# Editing a minibinder against archaeal ribonuclease HI

The starting design is a 66-residue minibinder that lays two helices against an archaeal ribonuclease HI, an enzyme that cuts the RNA strand of RNA–DNA hybrids. All structures and binding outcomes here are predictions, with no affinity measurements behind them.

Target sequence: MSCILFFDGACRGNPGPMAIGVVLMKNGKKLAELSKRLGIGTNNIAEWNALVEGLKLAMAHGCKELEVRGDSQLVIRQIKGQYMVKSDNLIPLFNEAKKLCCNFEKIDFKWINREENARTDTLSNDALDMKIREK

Starting design: QEPDPEDERRYDEMRRLIMEVGLAMGFKEHVIRKFMIIHISELYPYKEAKVFKEAAAKLLKKFGKQ

The two are predicted to dock like this:
């Protein structure tokens, strides 16, 4: 089963409230979405969490071949082995992402511009905005 | 954090050597790229090309048996 995964992390402040947006596609059709608020952190922590949660979502839907797209140049380069992950708070997320990648028969990562990642951007920002309405 | 240019150059060379070794062993490119995602950081301590290639070949052989 061949799928396309989009991910985005958002953070208001650095540090500040974090959220993620994830979209999973197959044959031009949406299989699933995720919009989730996280706690306080950094933009890079939010982006890495979005990748990890996206990979879990793709696994749960039985994707065997996966193309992963994101607009964070740092995260895409790091998972592709183009930049070292040095930050202690990112290393656990990096290790989890690598472990999850083992579950796919084929996986590729592509950096895309923000305009190509609009739905996940909306999902992550909607999750951040919904905190105003929490009970 | 800003990328260190020396680390970037080193990772570029590591990826080049892994691709060379993996192709010589008969792996398809997409298998080698998945191997890089999962295992390239484990090869960081091997600074000499000969030792690096030997370590990469060992890991690739184990990876390919799965």
């Amino acid at each position: 089963m061949s799928c396309i995964l989009f991910f985005d992390g958002a953070c208001r402040g650095n540090p500040g409230p974090m959220a993620i947006g994830v979209v999973l596609m197959k044959n031009g059709k949406k299989l699933a979405e995720l919009s989730k608020r996280l706690g306080i952190g950094t933009n890079n922590i939010a982006e890495w969490n979005a990748l990890v949660e996206g990979l879990k979502l793709a696994m749960a839907h039985g994707c065997k071949e996966l193309e992963v797209r994101g607009d964070s140049q740092l995260v895409i380069r790091q998972i592709k082995g183009q930049y070292m992950v040095k930050s202690d708070n990112l290393i656990p997320l990096f290790n989890e992402a690598k472990k999850l990648c083992c579950n796919f028969e084929k996986i590729d990562f592509k950096w895309i511009n923000r305009e190509e990642n609009a739905r996940t951007d909306t999902l992550s920002n909607d999750a951040l905005d919904m905190k105003i309405r929490e009970k | 954090q800003e990328p260190d240019p020396e680390d970037e150059r080193r990772y570029d060379e590591m990826r080049r050597l892994i691709m060379e070794v993996g192709l010589a062993m008969g792996f398809k490119e997409h298998v080698i790229r998945k191997f890089m995602i999962i295992h390239i950081s484990e090869l960081y301590p091997y600074k000499e090309a000969k030792v690096f290639k030997e370590a990469a070949a060992k890991l690739l052989k184990k990876f390919g048996k799965q």

The binder's first helix follows a target loop running from Gly81 to Lys86. Binder Tyr11 and Arg15 lie along this loop, Pro3 and Glu8 touch target Tyr83, and Asp7 forms a salt bridge with target Lys86.

On the binder's second helix, Ile37 and Ile38 cover a nonpolar patch made of target Ile79, Cys101, Cys102 and Phe109. Binder Lys34 hydrogen-bonds to the backbone of target Phe104, while His30 and Arg33 meet a target strand at Lys106 and Asp108.

Each trial edits the template, meaning the best binder so far, which at first is the starting design.

## Trial 1

What does Y11F + K34L do to binding?

Result: Predicted binding is greatly reduced, and the binder can no longer be placed reliably. Phenylalanine removes the hydroxyl from Tyr11, which lies against target Gly81, Gln82 and Met84. Leucine lacks the amine that Lys34 can offer to the backbone of target Phe104. Either loss could be responsible.

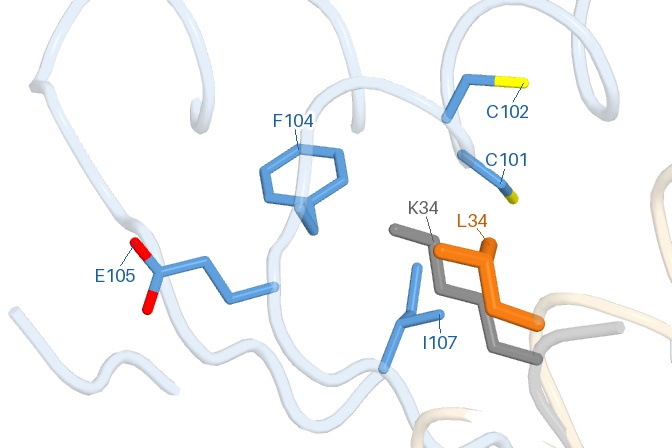
K34L overlaid on the template's pose, with the old side chain gray, the new one orange, and target residues including Cys102 and Phe104 blue. The close-ups each come from a single predicted structure, whose polar contacts are dashed; the text goes by what most predictions agree on, which may be fewer bonds.

## Trial 2

How does Y11R + I37N fare?

Result: The pair is expected to hurt badly, and no dependable bound arrangement emerges. Arginine replaces the ring on the target loop with a flexible, charged chain. Asparagine brings a polar amide to where Ile37 meets target Ile79, Cys101 and Phe109, probably a poor match for that greasy surface.

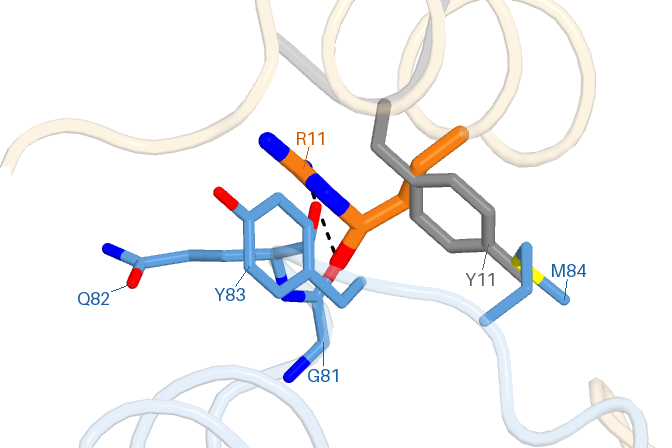
Y11R beside target Gly81, Gln82, Tyr83 and Met84.

## Trial 3

What happens with E8N alone?

Result: Predicted binding is improved, and Asn8 enters the template. Both glutamate and asparagine rest against target Tyr83, so that contact does not explain the gain. A shorter, uncharged side chain may simply be a better neighbor for the aromatic ring.

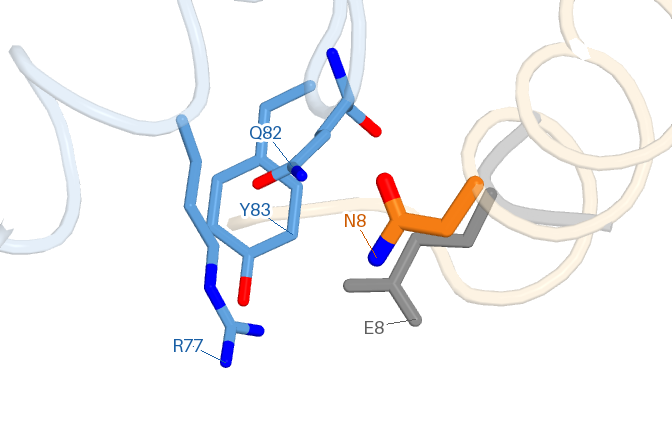
E8N with target Arg77, Gln82 and Tyr83.

## Trial 4

Does D7T + Y11F help or hurt?

Result: It underperforms by a wide margin in silico. Asp7 touches target Met84 and pairs with Lys86, whereas neutral Thr7 makes no lasting contact. Phe11 stays on target Gly81 and Gln82 but lets go of Tyr83 and Met84. Binder Gln1 and Asp4 also lose their hold around target Lys86, suggesting that this whole end of the binder loosens.

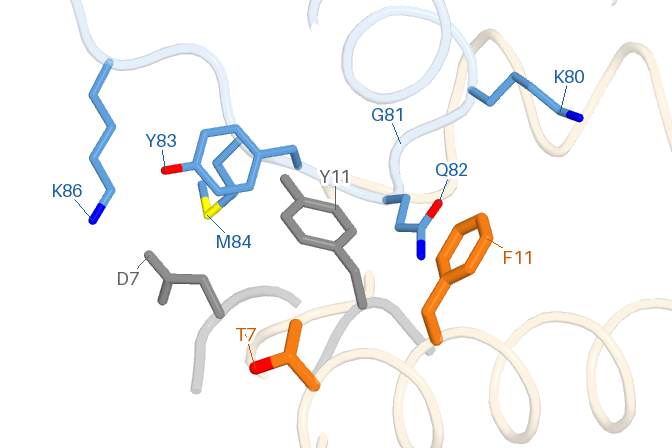
D7T + Y11F near target Gly81, Gln82, Tyr83, Met84 and Lys86.

## Trial 5

What is the effect of D7E + D12A?

Result: These edits are predicted to improve binding, and both are carried forward. Glu7, one methylene longer than aspartate, keeps the contact with target Met84 and the salt bridge to Lys86, and now also lies against that lysine. Position 12 has no stable target contact before or after, though alanine generally favors a helix. Either edit may contribute, and the gain comes despite some lost contacts, including the salt bridge from binder Asp4 to target Lys86.

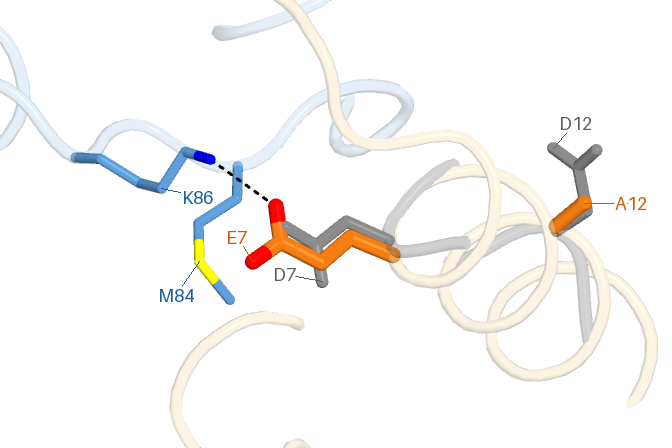
D7E + D12A, shown with target Met84 and Lys86.

## Trial 6

How does M25E + I38Q compare with the template?

Result: Predicted binding is sharply reduced, leaving the binder's position uncertain. Met25 has no regular contact with the target, so a charge there might act through the binder's own fold. Ile38 sits on target Cys102, and glutamine makes that nonpolar position polar.

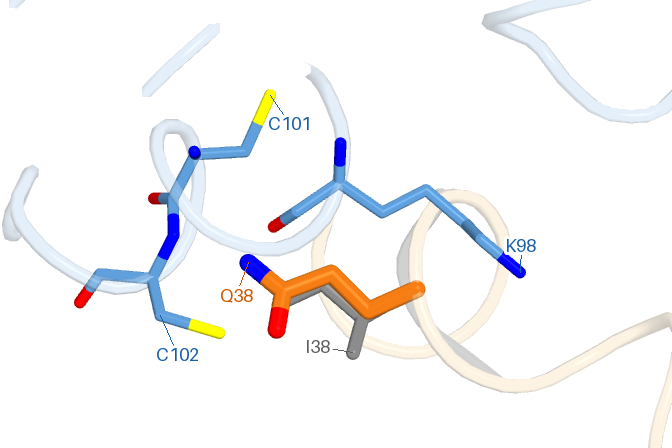
I38Q overlaid on the template's pose, near target Lys98, Cys101 and Cys102.

## Trial 7

What comes of Y11N + K34F?

Result: The combination is predicted to impair binding severely, with no trustworthy model of the complex. Asparagine is probably too small to cover target Gly81 and Met84 as Tyr11 does. A phenylalanine side chain cannot reproduce the hydrogen bonds from Lys34 to the backbone of target Cys102 and Phe104.

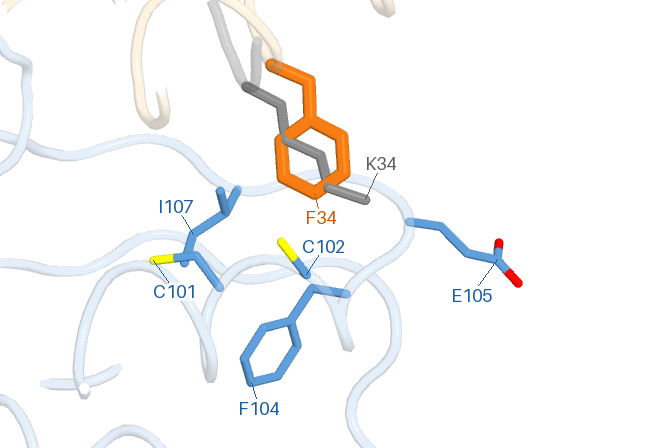
K34F beside target Cys101, Cys102, Phe104 and Glu105.

## Trial 8

What does K34H do by itself?

Result: This single edit is expected to hurt greatly, and the binder has no well-defined placement. Histidine can donate hydrogen bonds, but it is shorter and stiffer than lysine and mostly neutral. The backbone at target Cys102 and Phe104 lies at the end of a helix, where free carbonyl oxygens likely favor lysine's long reach and positive tip.

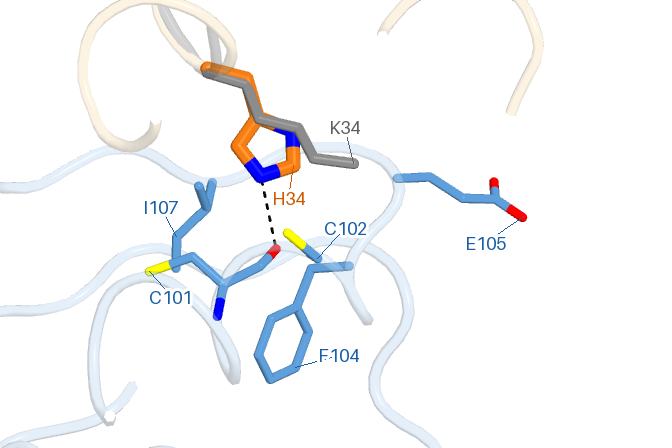
K34H with target Cys102, Phe104 and Ile107.

## Trial 9

How does I38Q fare when made alone?

Result: It heavily underperforms in silico, again without a reliable bound structure. The glutamine is thus enough to account for trial 6, and the effect of M25E remains unknown. Target Cys102 appears to prefer isoleucine's hydrocarbon to an amide, which must shed water to sit there.

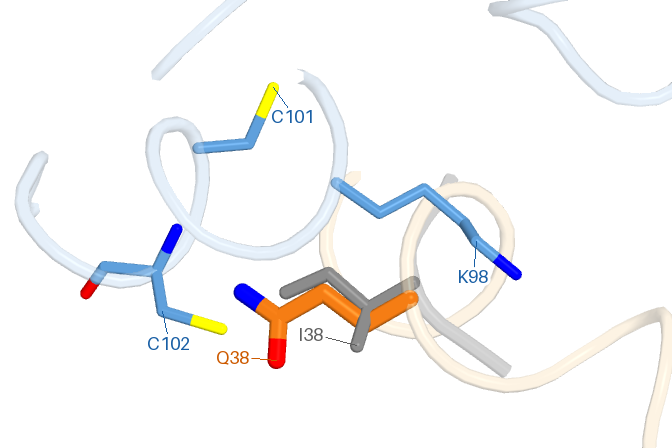
I38Q superimposed on the template's pose, with target Lys98, Cys101 and Cys102.

## Trial 10

What changes with N8V + I40L?

Result: The variant outperforms the template in silico and takes its place. Val8 keeps the contact with target Tyr83 and offers the ring a nonpolar surface. Leu40 settles against target Gly81, which Ile40 only grazes. Binder Tyr11 also gains contact with target Gln82 and Tyr83, and Arg15 with Gly81. The loop seems more closely held, though the share due to each edit is unclear.

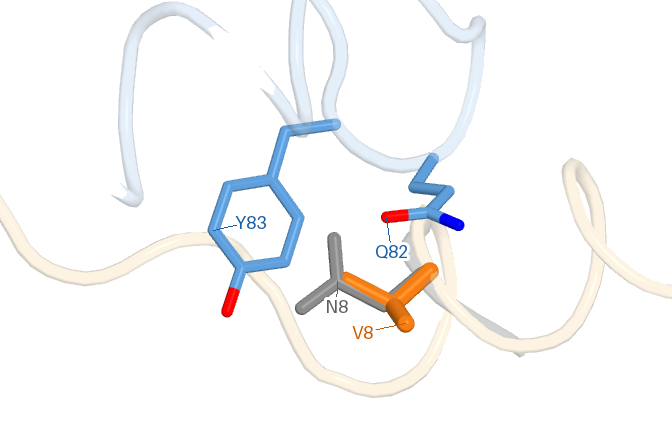
N8V next to target Gln82 and Tyr83.

## Trial 11

Does H30Y + M36I help or hurt?

Result: The pair is expected to help, and both edits join the template. Like histidine, Tyr30 leans on target Lys106, and its larger ring may cover more of the lysine's hydrocarbon stem. Ile36 just brushes target Lys80, whereas Met36 has no persistent target contact. The gain comes even though binder Arg33 now sits near the similarly charged target Lys106.

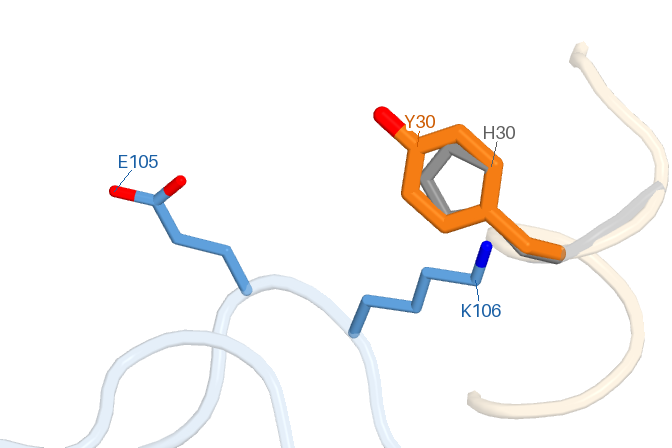
H30Y alongside target Glu105 and Lys106.

## Trial 12

What happens when E7D + V8N restores two earlier residues?

Result: Predicted binding is reduced, so Glu7 and Val8 stay. Asp7 retains the salt bridge to target Lys86 but no longer lies against its side chain. Asn8 still touches target Tyr83, while binder Tyr11 loses target Gln82. Binder Asp4 regains its salt bridge and Arg33 is no longer close to target Lys106, yet these apparent benefits fall short. Close packing on the loop may matter more than an added charge pair.

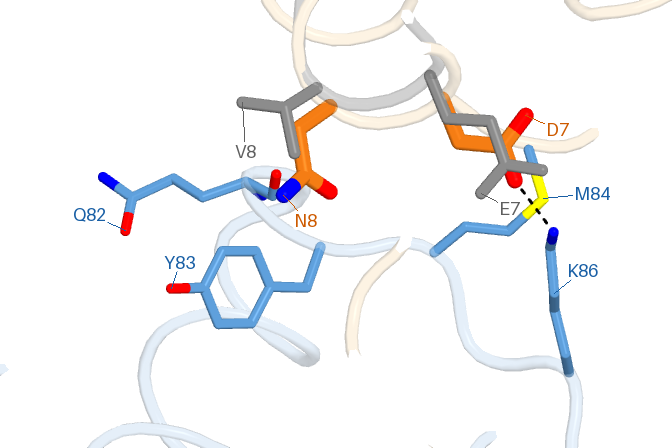
E7D + V8N with target Gln82, Tyr83, Met84 and Lys86.

## Trial 13

How does the design respond to E7D + K34T?

Result: Predicted binding is drastically reduced, and no convincing complex forms in the model. Aspartate shortens the side chain that meets target Met84 and Lys86. Threonine probably cannot reach the target backbone that Lys34 bonds to. Since earlier designs bearing Asp7 keep a defined interface, K34T is the likelier cause.

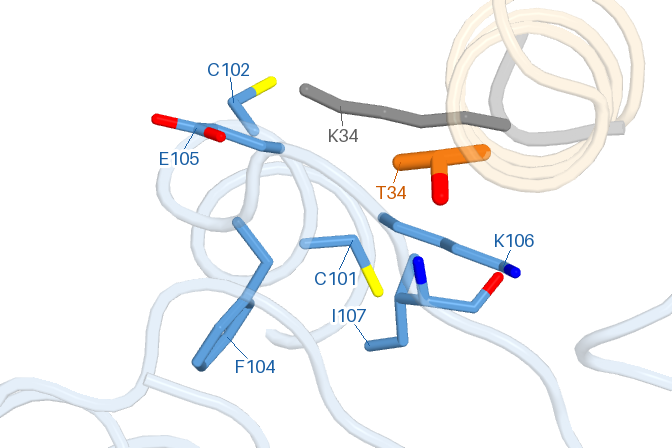
K34T overlaid on the template's pose, near target Cys102, Phe104 and Glu105.

## Trial 14

What is the effect of Y11F + I37L?

Result: Together they are predicted to impair binding greatly, and the binder's placement becomes unreliable. Both edits are chemically mild: position 11 loses a hydroxyl beside the target loop, and position 37 shifts a branch point beside target Ile79, Cys101 and Phe109. Exact shape may matter on that patch, but Y11F also appears in other poorly performing variants, so leucine cannot be singled out.

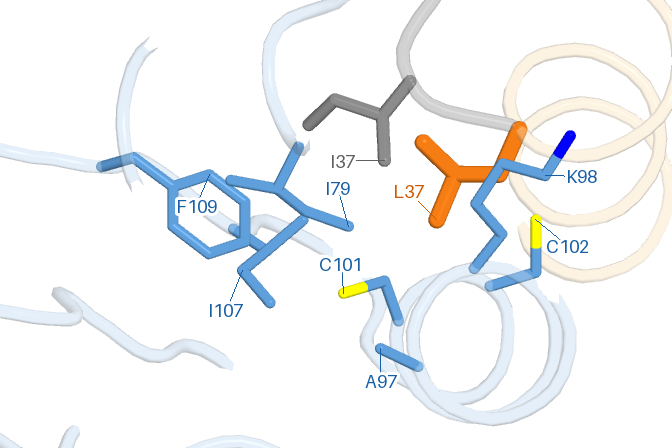
I37L among target Ile79, Lys98, Cys101 and Phe109.

## Trial 15

How does Y30A + L40I compare with the template?

Result: It falls far behind, underperforming in silico while still forming an interface. Ala30 touches target Lys106, but with a methyl group in place of a broad ring. Ile40 draws back to a glancing contact with target Gly81, and binder Arg15 stops packing against that glycine. Thinner coverage of the strand, the loop or both could explain the drop.

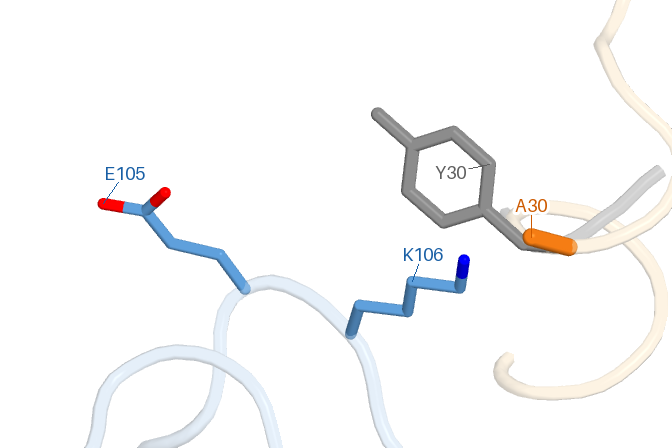
Y30A next to target Glu105 and Lys106.

## Trial 16

What does I37R do on its own?

Result: It is expected to hurt severely, with no credible bound position remaining. Ile37 nestles against target Ile79, Cys101 and Phe109. Arginine is much longer, and burying its charge among these nonpolar side chains would likely be costly.

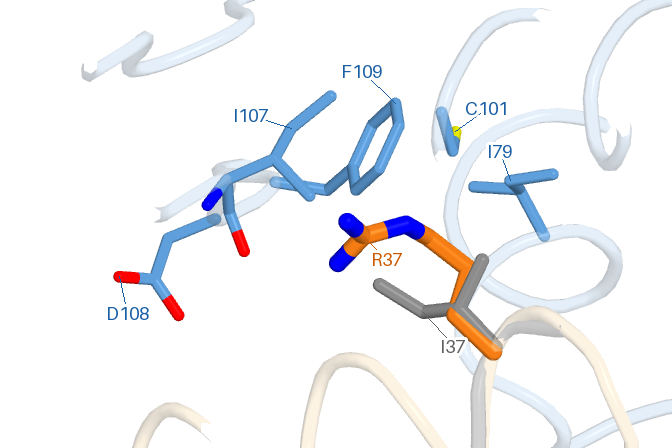
I37R superimposed on the template's pose, with target Ile79, Cys101 and Phe109.

## Trial 17

What follows from K34I?

Result: Predicted binding is strongly reduced, and the complex cannot be modelled with confidence. Isoleucine could in principle rest on target Cys102 as lysine's stem does, but its side chain cannot hydrogen-bond to the backbone there or at Phe104. Nonpolar bulk seems to be no substitute for the amine.

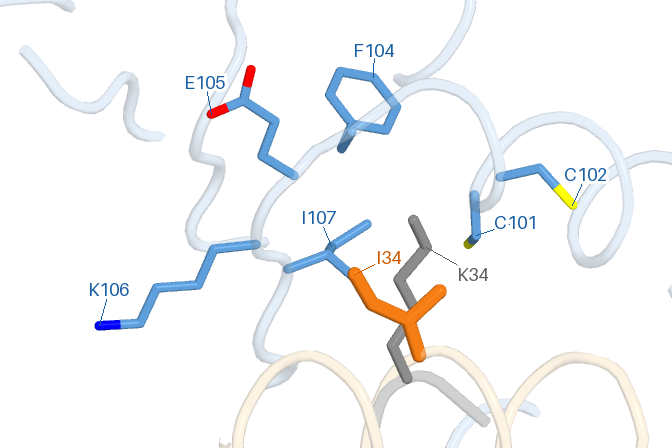
K34I beside target Cys102, Phe104 and Lys106.

## Trial 18

How does P3E + K34T fare?

Result: This variant also underperforms badly in silico and finds no settled position. Glutamate replaces the rigid proline on target Tyr83, and threonine again removes the long side chain that reaches target Cys102 and Phe104. Losing Lys34 could explain the whole drop, so little can be concluded about P3E.

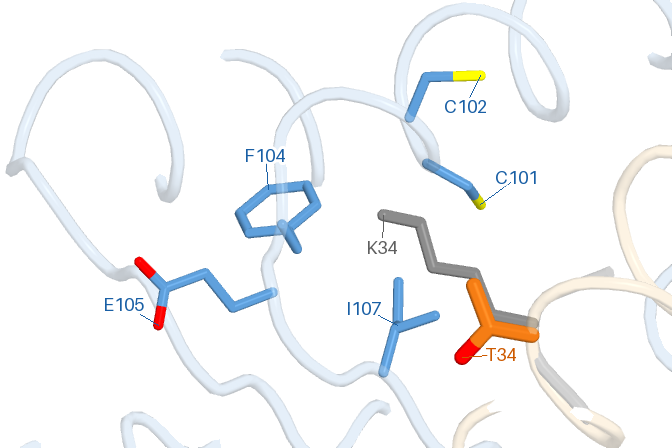
K34T with target Cys101, Cys102 and Phe104.

## Trial 19

What does E7M + Y30K do to binding?

Result: The edits are predicted to impair binding greatly, leaving no clear binding mode. Methionine is about as long as glutamate but cannot form its salt bridge with target Lys86. Lys30 puts a positive charge where a ring had rested on target Lys106. Either change could make the binder a poorer partner for these lysines.

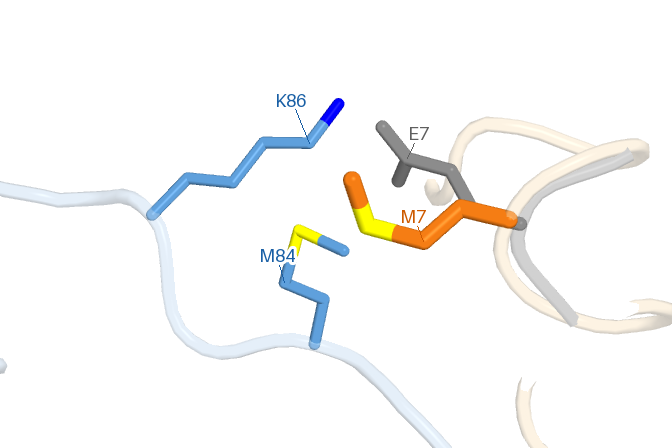
E7M overlaid on the template's pose, near target Met84 and Lys86.

## Which design comes out best?

The template established in trial 11 is the best overall, with a confidently modelled interface and predicted binding far better than the start. It carries D7E + E8V + D12A + H30Y + M36I + I40L.

Final design: QEPDPEEVRRYAEMRRLIMEVGLAMGFKEYVIRKFIIIHLSELYPYKEAKVFKEAAAKLLKKFGKQ

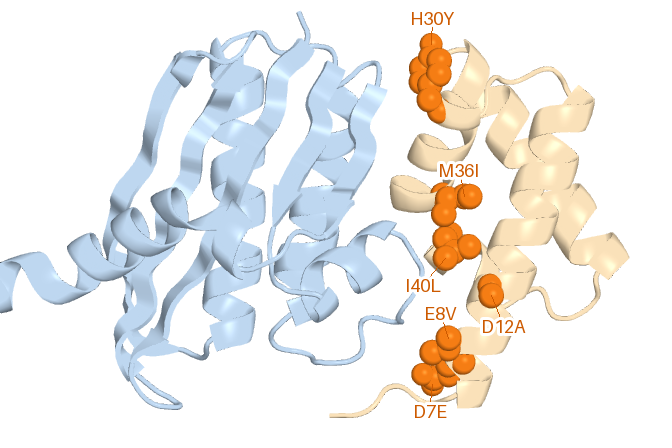
The final complex, with the target pale blue, the binder pale orange, and side chains that differ from the start as orange spheres.

## What does this target want from a binder?

The clearest preferences lie on the binder's second helix, where single edits are enough to cause large predicted losses. The predictions favor lysine at 34, reaching the backbone of target Cys102 and Phe104, and isoleucines at 37 and 38 on the nonpolar patch. Binder Arg33 pairs with target Asp108, Ser41 hydrogen-bonds to target Lys98, and Arg15 and Tyr44 meet the target loop, but no trial tests these positions.

Along that loop, the predictions favor a long acidic side chain at binder position 7 for target Lys86, a small uncharged one such as valine at 8 for Tyr83, tyrosine at 11, and leucine at 40 for Gly81. On the target strand, they favor tyrosine at binder position 30 against Lys106. Most of these preferences come from paired edits and are less certain.

The predictions argue against replacing binder Lys34 or bringing polar or charged groups to positions 37 and 38. Every variant that gives up Tyr11, the negative charge at 7 or the ring at 30 also fares far worse, though always alongside another edit. The predicted gains come from keeping the central contacts intact and adjusting the residues around them.